Refining a minibinder against an enoyl-CoA hydratase/isomerase family protein

The starting design is a 65-residue minibinder that lays two helices against an enoyl-CoA hydratase/isomerase family protein from a Chloroflexota bacterium. Every structure and every change in binding described here comes from calculation, not from experiment.

Target sequence: MRTDFQNMLVEQDESVVTLTMNRPDVLNAINTLMLEELTEAVEAAAHNDAIRCVVLAGAGQAFGAGQDLTEFGSAHAGSQPLKVSEHLAKYHRLILGICHMPKPVIAAIQGVATGISLNIALAWMRRPGHWRSGWQTDPLAHIGSSKSLCTNR

Starting design: DDDDEELEEKFIILATLIDFLRELIRYLRENPDSDGRENIIEAIRYVRRKIREVREEIRELLRRR

Backbone model:
């Protein structure tokens, strides 16, 4: 798995990989590059049989303050404008990738977790939607320990 | 059921679009002099259109059941 990301840290301990959002000076607001890096790492973890559990974390005081919308500023005027359609497609790819991951994706939340950061944190735990809740079995209710989710899989 | 999974994915996409729209509107309100203001207004217009499209896709899936 790649480990030289600019806005994210990757740490692997045996079969558990931790993906840490690393823009603490802006409370880990998600810019385009971080979104791309998160998606790449999540997809790599999904296809790596040595990884059995993913932990999402945030560096510093907060887990994540949501979308970084300063990217719409004039600092991008000298390059191609931010294409919202491409940005949203990346965001949906990440969320659905987490929802469908056949391995636990557990968020280690501290401080603020709002907006799309909270959606990312909760994506795996919410993978069966409210509409499908009547089809789930009750055995999932007793598998609440994070150690159990990460070690017994 | 594959049809239930497709519907669930559409609801997830719809929820993320609504949350993103709220973030755009809040940013515009809190940063009225932002030099990215026109880009954010265009993004709001785009996201509102996508929400309408996804709602229609959900309605079609519900009719097929």
């Amino acid at each position: 798995m790649r480990t030289d990301f600019q806005n994210m840290l990757v740490e692997q301990d045996e079969s558990v990989v931790t993906l840490t959002m690393n823009r603490p000076d802006v409370l880990n607001a998600i810019n385009t590059l971080m979104l791309e890096e998160l998606t790449e790492a999540v997809e790599a973890a999904a296809h790596n049989d040595a990884i059995r559990c993913v932990v999402l974390a945030g560096a510093g005081q907060a887990f994540g303050a949501g979308q970084d919308l300063t990217e719409f500023g004039s600092a991008h005027a000298g390059s191609q404008p931010l294409k919202v359609s491409e940005h949203l497609a990346k965001y949906h790819r990440l969320i659905l990738g987490i929802c469908h991951m056949p391995k636990p994706v557990i968020a280690a939340i501290q401080g603020v977790a709002t907006g799309i950061s909270l959606n990312i944190a909760l994506a795996w735990m919410r993978r069966p939607g409210h509409w499908r809740s009547g089809w789930q079995t009750d055995p999932l209710a007793h598998i609440g320990s994070s150690k159990s989710l990460c070690t017994n899989r | 059921d594959d049809d239930d999974e497709e519907l669930e994915e559409k609801f997830i996409i719809l929820a993320t679009l609504i949350d993103f729209l709220r973030e755009l509107i809040r940013y515009l309100r809190e940063n009225p002099d932002s030099d990215g203001r026109e880009n954010i207004i265009e993004a709001i217009r785009y996201v509102r259109r996508k929400i309408r499209e996804v709602r229609e896709e959900i309605r079609e899936l519900l009719r097929r059941r």

The binder's first helix runs from the target's His100 and Pro128, past His92 and Leu88, to Leu69. Along the way, binder Thr16, Asp19 and Glu23 form hydrogen bonds, and Phe20 lies against a largely nonpolar patch. The connecting loop and second helix cover the target's Phe72, Gly73 and Val84. Each candidate carries swaps in the binder and is compared with the parent sequence, the best design up to that point.

1. The first candidate changes Phe20 to Leu and Glu23 to Leu. Phe20 rests on the target's Gln67, Val84, His87 and Leu88, while Glu23 hydrogen-bonds to the backbone of target Gln67 and Ile116. The candidate is predicted to bind much worse, and the parent stays. No reliable bound structure emerges. Leucine offers less surface than phenylalanine and has no side-chain group to accept hydrogen bonds, so either swap could be responsible.

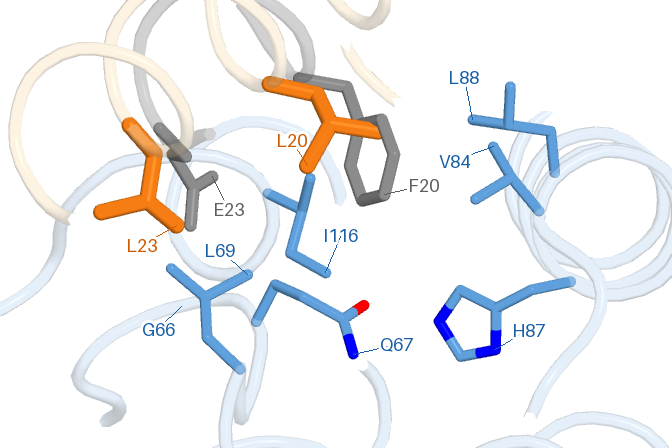
Phe20 to Leu and Glu23 to Leu near target Gln67, Val84, Leu88 and Ile116, with old side chains in gray, new ones in orange and target residues in blue. The close-ups each come from a single predicted structure, whose polar contacts are dashed; the text counts only contacts that most of the models share.

2. Ala43, which touches the target's Phe72 and Val84, becomes Val, and Arg65, which has no lasting target contact, becomes Lys. Predicted affinity is essentially unchanged, so neither swap is kept. Val43 touches only Val84, Lys65 stays free, and binder Asn39 loses its hydrogen bond to the target's Phe72 backbone. A slightly larger side chain seems to fit at position 43 without adding anything.

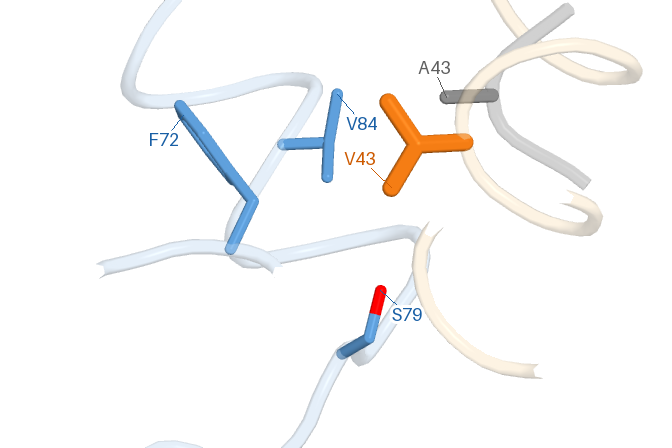
Ala43 to Val, shown with target Phe72, Ser79 and Val84.

3. Next come Thr16 to Ala and Ala43 to Leu. Thr16 hydrogen-bonds to the target's His92, and Ala43 sits against target Phe72 and Val84. The calculation strongly disfavors the pair, which is discarded. The binder cannot be placed with confidence. Removing the threonine hydroxyl and crowding the second helix with leucine are both plausible causes.

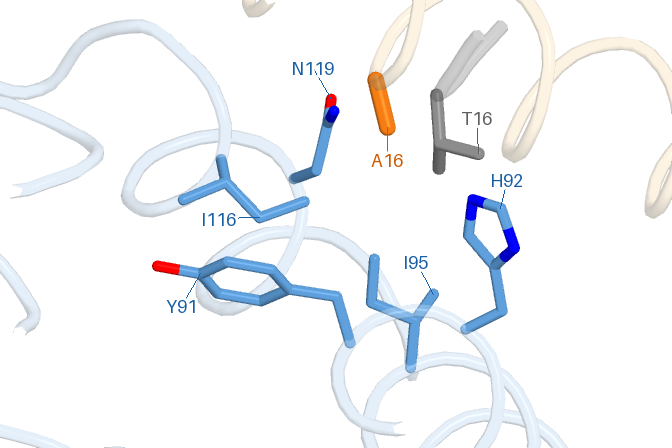
Thr16 to Ala, with target Tyr91, His92 and Ile95 among the residues drawn.

4. This candidate swaps Ile13 to Leu and Asn39 to Asp. Ile13 leans on the target's His92; Asn39 touches target Phe72 and hydrogen-bonds to its backbone. Predicted affinity decreases sharply, and the parent is retained. Leu13 still meets His92, but Asp39 hardly reaches Phe72. An asparagine amide can donate a hydrogen bond to a backbone carbonyl whereas a carboxylate cannot, which makes position 39 the likelier source of the loss.

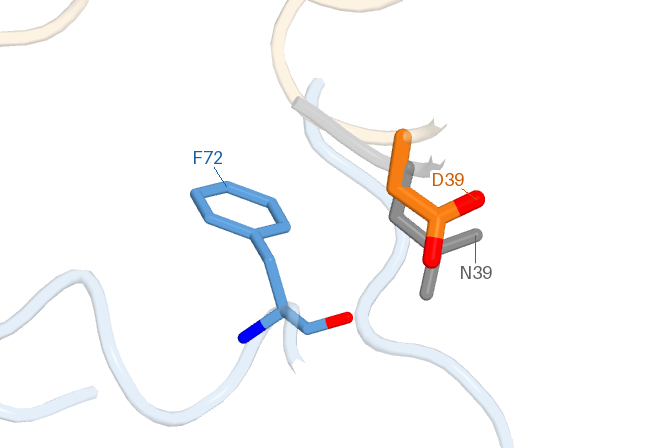
Asn39 to Asp beside target Phe72.

5. Glu23 changes to Arg and Asp35 to Glu. Glu23 bonds to the backbone of target Gln67 and Ile116, while Asp35 touches target Gly73 and hydrogen-bonds to Ser74. This candidate is predicted to bind far worse and is dropped. Arg23 only grazes the target loops around Gly66 and Gly115, and Glu35 touches Ser74 without the hydrogen bond. Backbone NH groups suit an acceptor such as glutamate, so arginine, a donor, is probably a poor match, though the other swap may contribute.

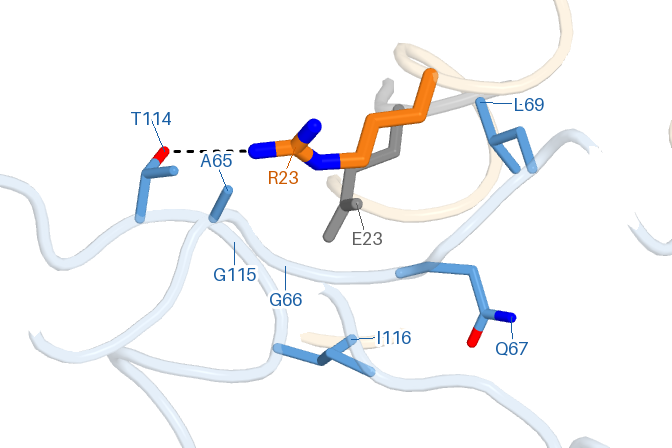
Glu23 to Arg near target Gly66, Gln67, Gly115 and Ile116.

6. Here Thr16 goes to Tyr and Asn39 to Val, replacing the hydrogen-bond partners of the target's His92 and Phe72 backbone. The calculation disfavors the candidate, leaving the parent in place. Tyr16 spreads across target Tyr91, His92, Ile95 and Asn119 and still bonds to His92, while Val39 touches Phe72 without a hydrogen bond. Binder Glu9, Leu17 and Phe20 each lose a contact, suggesting that the large ring gains its own packing at its neighbors' expense.

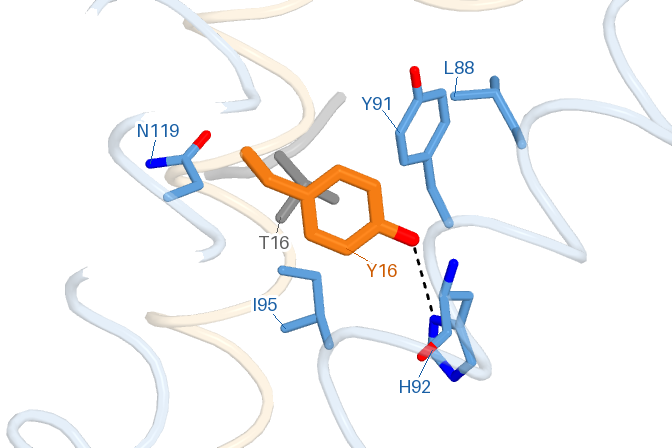
Thr16 to Tyr among target Leu88, Tyr91, His92, Ile95 and Asn119.

7. The swaps are Glu8 to Arg and Ile12 to Val. Glu8 lies on the target's Pro128 and bonds to the Gly129 backbone; Ile12 just brushes target Ile95, Leu96 and Cys99. The calculation shows no real preference, and the parent stands. Arg8 keeps the Pro128 contact but not the hydrogen bond, and Val12 sits as loosely as isoleucine did. That bond appears to contribute little.

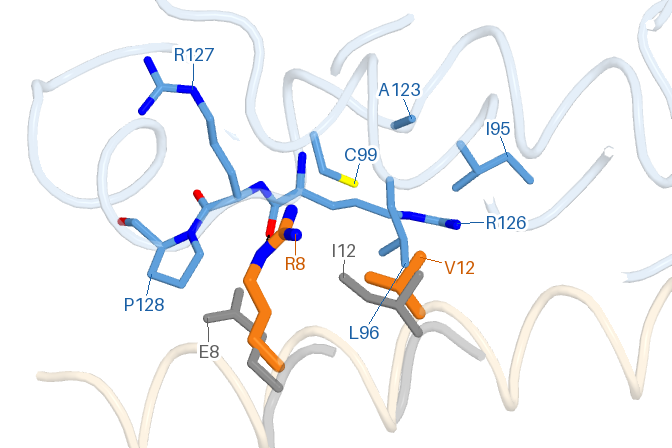
Glu8 to Arg and Ile12 to Val, with target Ile95, Leu96, Cys99, Arg127 and Pro128.

8. Ile12, lightly touching the target's Ile95, Leu96 and Cys99, becomes Tyr, and Glu23, bonded to the target backbone, becomes Lys. Predicted affinity decreases greatly, and both swaps are set aside. The model finds no dependable binding arrangement. Lysine, like arginine, cannot replace a carboxylate as an acceptor, although tyrosine may also be too large for position 12.

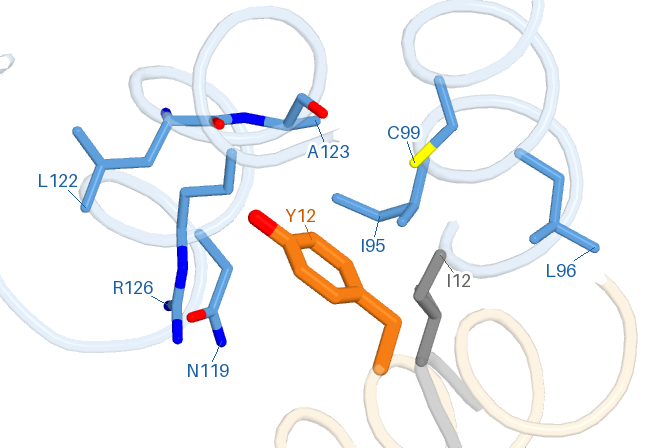
Ile12 to Tyr near target Ile95, Leu96 and Cys99.

9. This candidate combines Glu8 to Met with Ile40 to Leu. Glu8 contacts the target's Pro128 and Gly129, and Ile40 rests on target Phe72. It is predicted to bind about as well as the parent, which is kept. Met8 reaches Pro128 and Trp131 of the target, and Leu40 remains on Phe72. Position 8 again looks tolerant, and either leucine or isoleucine seems able to cover the Phe72 ring.

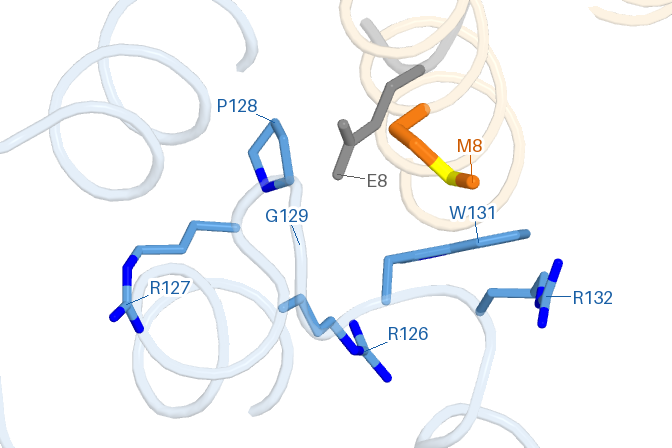
Glu8 to Met, shown with target Pro128, Gly129 and Trp131.

10. Two aromatic residues change, Phe20 to His and Tyr46 to Phe. Phe20 covers the target's Gln67, Val84, His87 and Leu88, and Tyr46 covers Val84, Ser85 and Leu88. Predicted affinity decreases, so the parent continues. Phe46 keeps all of tyrosine's partners. His20 hydrogen-bonds to Gln67 and retains Leu88 but leaves Val84 and His87, suggesting that a new polar bond does not make up for a smaller, less hydrophobic ring.

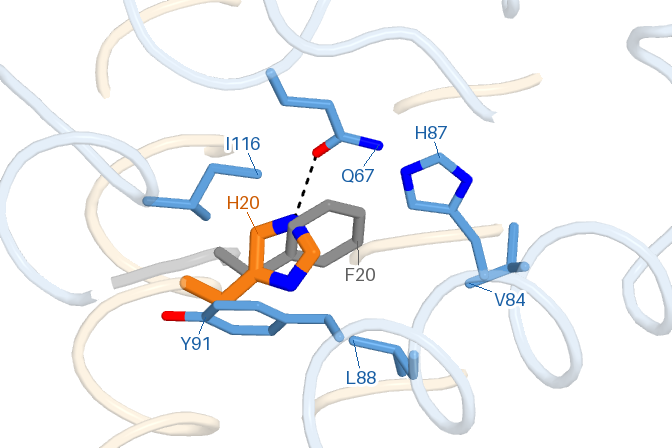
Phe20 to His among target Gln67, Val84, His87 and Leu88.

11. Thr16 becomes Asn and Val47 becomes Leu. The threonine bonds to the target's His92, while the valine makes only glancing contact with target Val84 and Leu88. The candidate is predicted to bind worse and is not adopted. Asn16 touches and bonds to His92, Leu47 settles on Leu88, and binder Phe20 loses target His87. These contacts do not clearly explain the decline, but keeping a bond to His92 is evidently not enough.

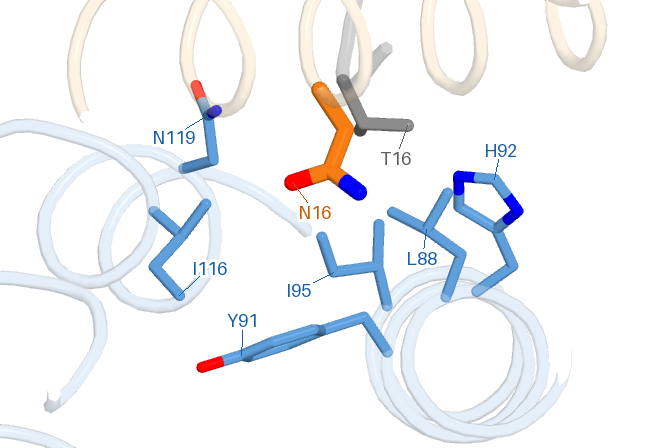
Thr16 to Asn, with target Tyr91, His92 and Ile95 nearby.

12. Near the binder's N-terminus, Glu5 changes to Asn and Glu8 to Arg. Glu5 lies against the target's His100, and Glu8 meets target Pro128 and Gly129. Predicted affinity hardly moves, and the parent remains. Asn5 leaves His100 and only skims Pro128, on which Arg8 still rests. Neither glutamate seems essential at this edge of the interface.

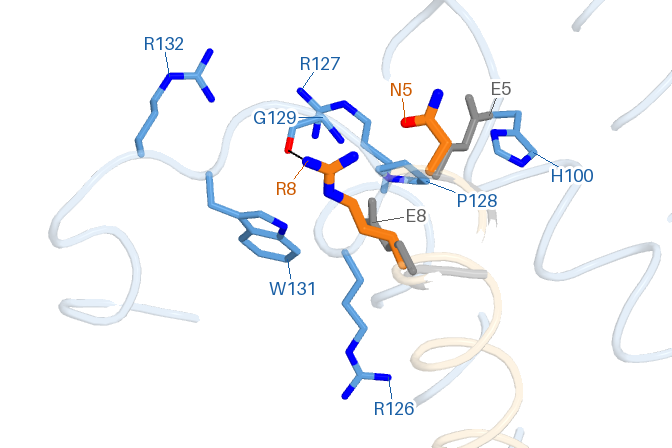
Glu8 to Arg and Glu5 to Asn near target His100, Arg127 and Pro128.

13. The next pair is Glu8 to Trp and Glu23 to Thr. Glu8 sits on the target's Pro128 and bonds to the Gly129 backbone; Glu23 bonds to the backbone of target Gln67 and Ile116. The candidate is disfavored by the calculation and dropped. Trp8 stays on Pro128, while Thr23 touches Gln67 and Phe72 but makes neither of glutamate's bonds. Given the tolerance of position 8 so far, the short, uncharged threonine is the more probable cause.

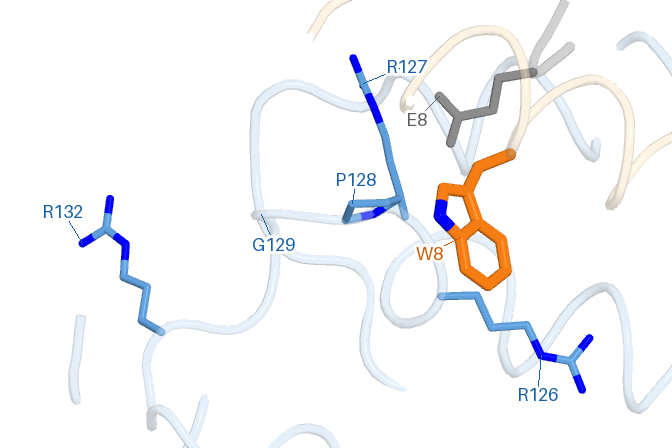
Glu8 to Trp beside target Arg127, Pro128 and Gly129.

14. Ile13 goes to Thr and Thr16 to Ser. Both meet the target's His92, the first by packing and the second by a hydrogen bond. The result is predicted to bind worse, and the parent is unchanged. Ser16 preserves the bond and touches target Tyr91, but Thr13 largely falls away from His92. Each swap removes nonpolar bulk, which may leave the histidine poorly covered.

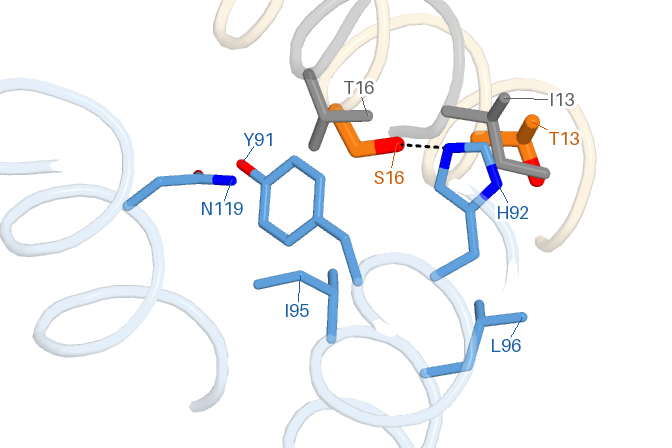
Thr16 to Ser and Ile13 to Thr around target Tyr91, His92, Ile95 and Leu96.

15. Glu5, which touches the target's His100, becomes Arg, and Phe11, which makes no persistent target contact, becomes Gln. Predicted affinity increases, and this candidate becomes the parent sequence. Arg5 stays on His100 and Gln11 remains free. Elsewhere, binder Glu23 adds a contact with target Gly115, and Glu8 loses its bond to Gly129. The contacts offer no clear explanation, and the gain cannot be assigned to either swap.

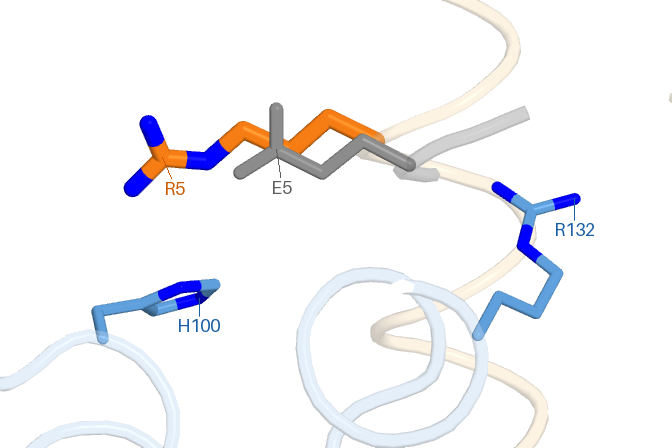
Glu5 to Arg, shown with target His100 and Arg132.

16. In the new parent, Arg5 changes to Lys and Ala43 to Leu. Arg5 rests on the target's His100, and Ala43 on target Phe72 and Val84. The candidate is predicted to bind much worse and is discarded. Lys5 scarcely meets His100. Leu43 adds target Gln80 to its contacts, but binder Asn39 loses its bond to Phe72 and Tyr46 loses target Leu88. Both candidates carrying Leu43 have fared poorly, consistent with a bulky side chain displacing the second helix.

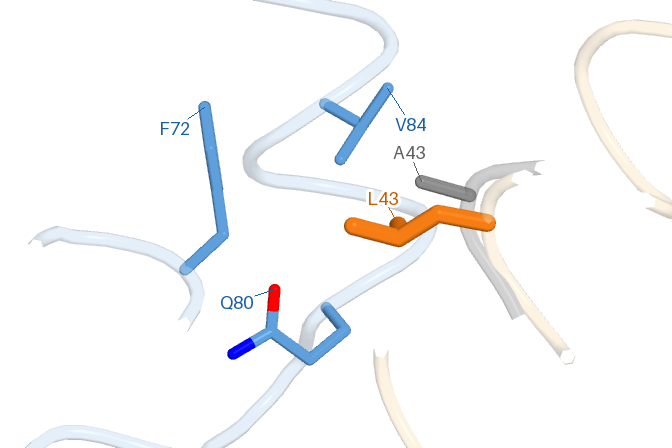
Ala43 to Leu among target Phe72, Gln80 and Val84.

17. Arg5 becomes Thr and Ile12 becomes Val. In this parent, Arg5 touches the target's His100, and Ile12 lies against target Leu96 and Cys99. The calculation rates candidate and parent about equally, so Arg5 and Ile12 stay. Thr5 has no stable contact, Val12 adds target Ile95, and binder Glu8 forms a salt bridge with target Arg127. Unless these gains mask a loss, the contact between Arg5 and His100 matters little.

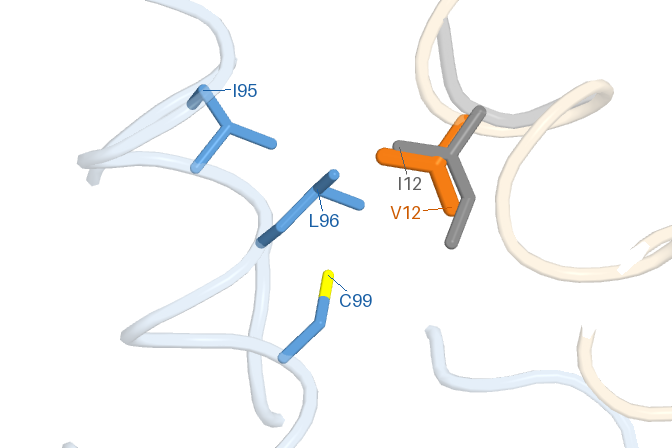
Ile12 to Val against target Ile95, Leu96 and Cys99.

18. This candidate swaps Glu9 to Asp and Gly36 to Ile. Glu9 touches the target's Leu96 and His100 and hydrogen-bonds to the latter; Gly36, in the binder's loop, is only faintly in touch with target Phe72 and Gly73. The calculation favors the candidate, and both swaps pass into the parent sequence. Asp9 keeps the Leu96 contact and the His100 bond, Ile36 rests on Gly73, and binder Glu8 trades target Pro128 for a salt bridge with Arg127. Isoleucine may help by supplying nonpolar surface where glycine had none, though its effect is not separated from that of Asp9.

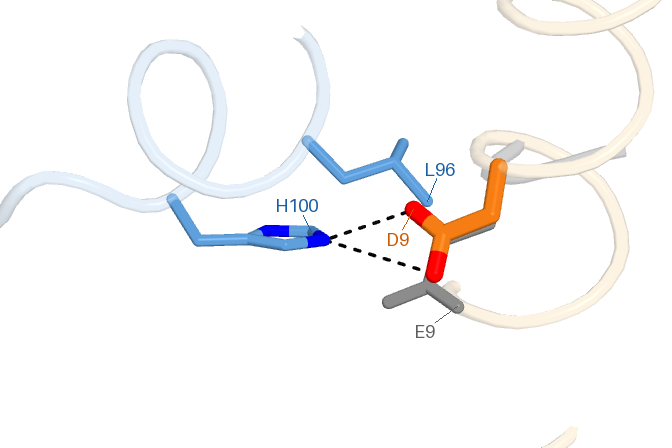
Glu9 to Asp beside target Leu96 and His100.

19. Asp19 changes to Asn and Ala43 to Ser. Asp19 hydrogen-bonds to the target's Asn119, and Ala43 now touches only target Val84. The candidate is predicted to bind better and becomes the parent sequence. Asn19 keeps the Asn119 bond and adds one to the target's Gly115 backbone, while Ser43 meets both Phe72 and Val84. The backbone of binder Ala15 also bonds to Asn119, and Thr16 now packs against target His92 instead of hydrogen-bonding to it. An amide can donate as well as accept, which may explain the richer network, but the small serine could share the credit.

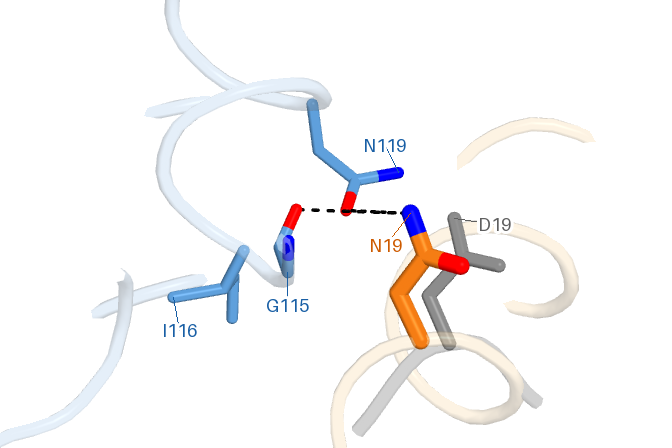
Asp19 to Asn, with target Gly115, Ile116 and Asn119.

This last parent is the best design overall. It carries Arg5, Asp9, Gln11, Asn19, Ile36 and Ser43, has a confidently modelled interface, and is predicted to bind far better than the starting design.

Final design: DDDDRELEDKQIILATLINFLRELIRYLRENPDSDIRENIIESIRYVRRKIREVREEIRELLRRR

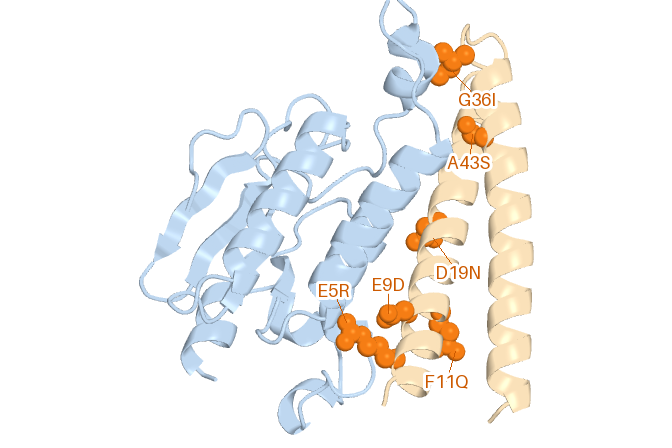
The whole final complex, with the target in pale blue, the binder in pale orange and the side chains that differ from the start as orange spheres.

Because the swaps came in pairs, the preferences at single positions are inferences. The predictions favor a binder that pairs with the target's loop backbone: glutamate at position 23 for Gln67 and Ile116, asparagine at 19 for Gly115 and the Asn119 side chain, and asparagine at 39 for Phe72. They also favor nonpolar cover, with Phe20 and an aromatic residue at 46 over the target's Val84 and Leu88, Ile13 and Thr16 against His92, and aliphatic residues at 36 and 40 over Phe72 and Gly73. Position 43 suits a small side chain, and a short acid at 9 can reach the target's His100 and Arg127. Positions 5 and 8 accept varied chemistry, and 12 accepts isoleucine or valine.

The calculations argue against replacing Glu23, especially with a basic or hydrophobic residue, and against leucine at 43, a smaller side chain at 20 or the loss of the amide at 39. They also favor leaving Thr16 alone, since every candidate that replaced it is predicted to bind worse, even when the new side chain touches more of the target.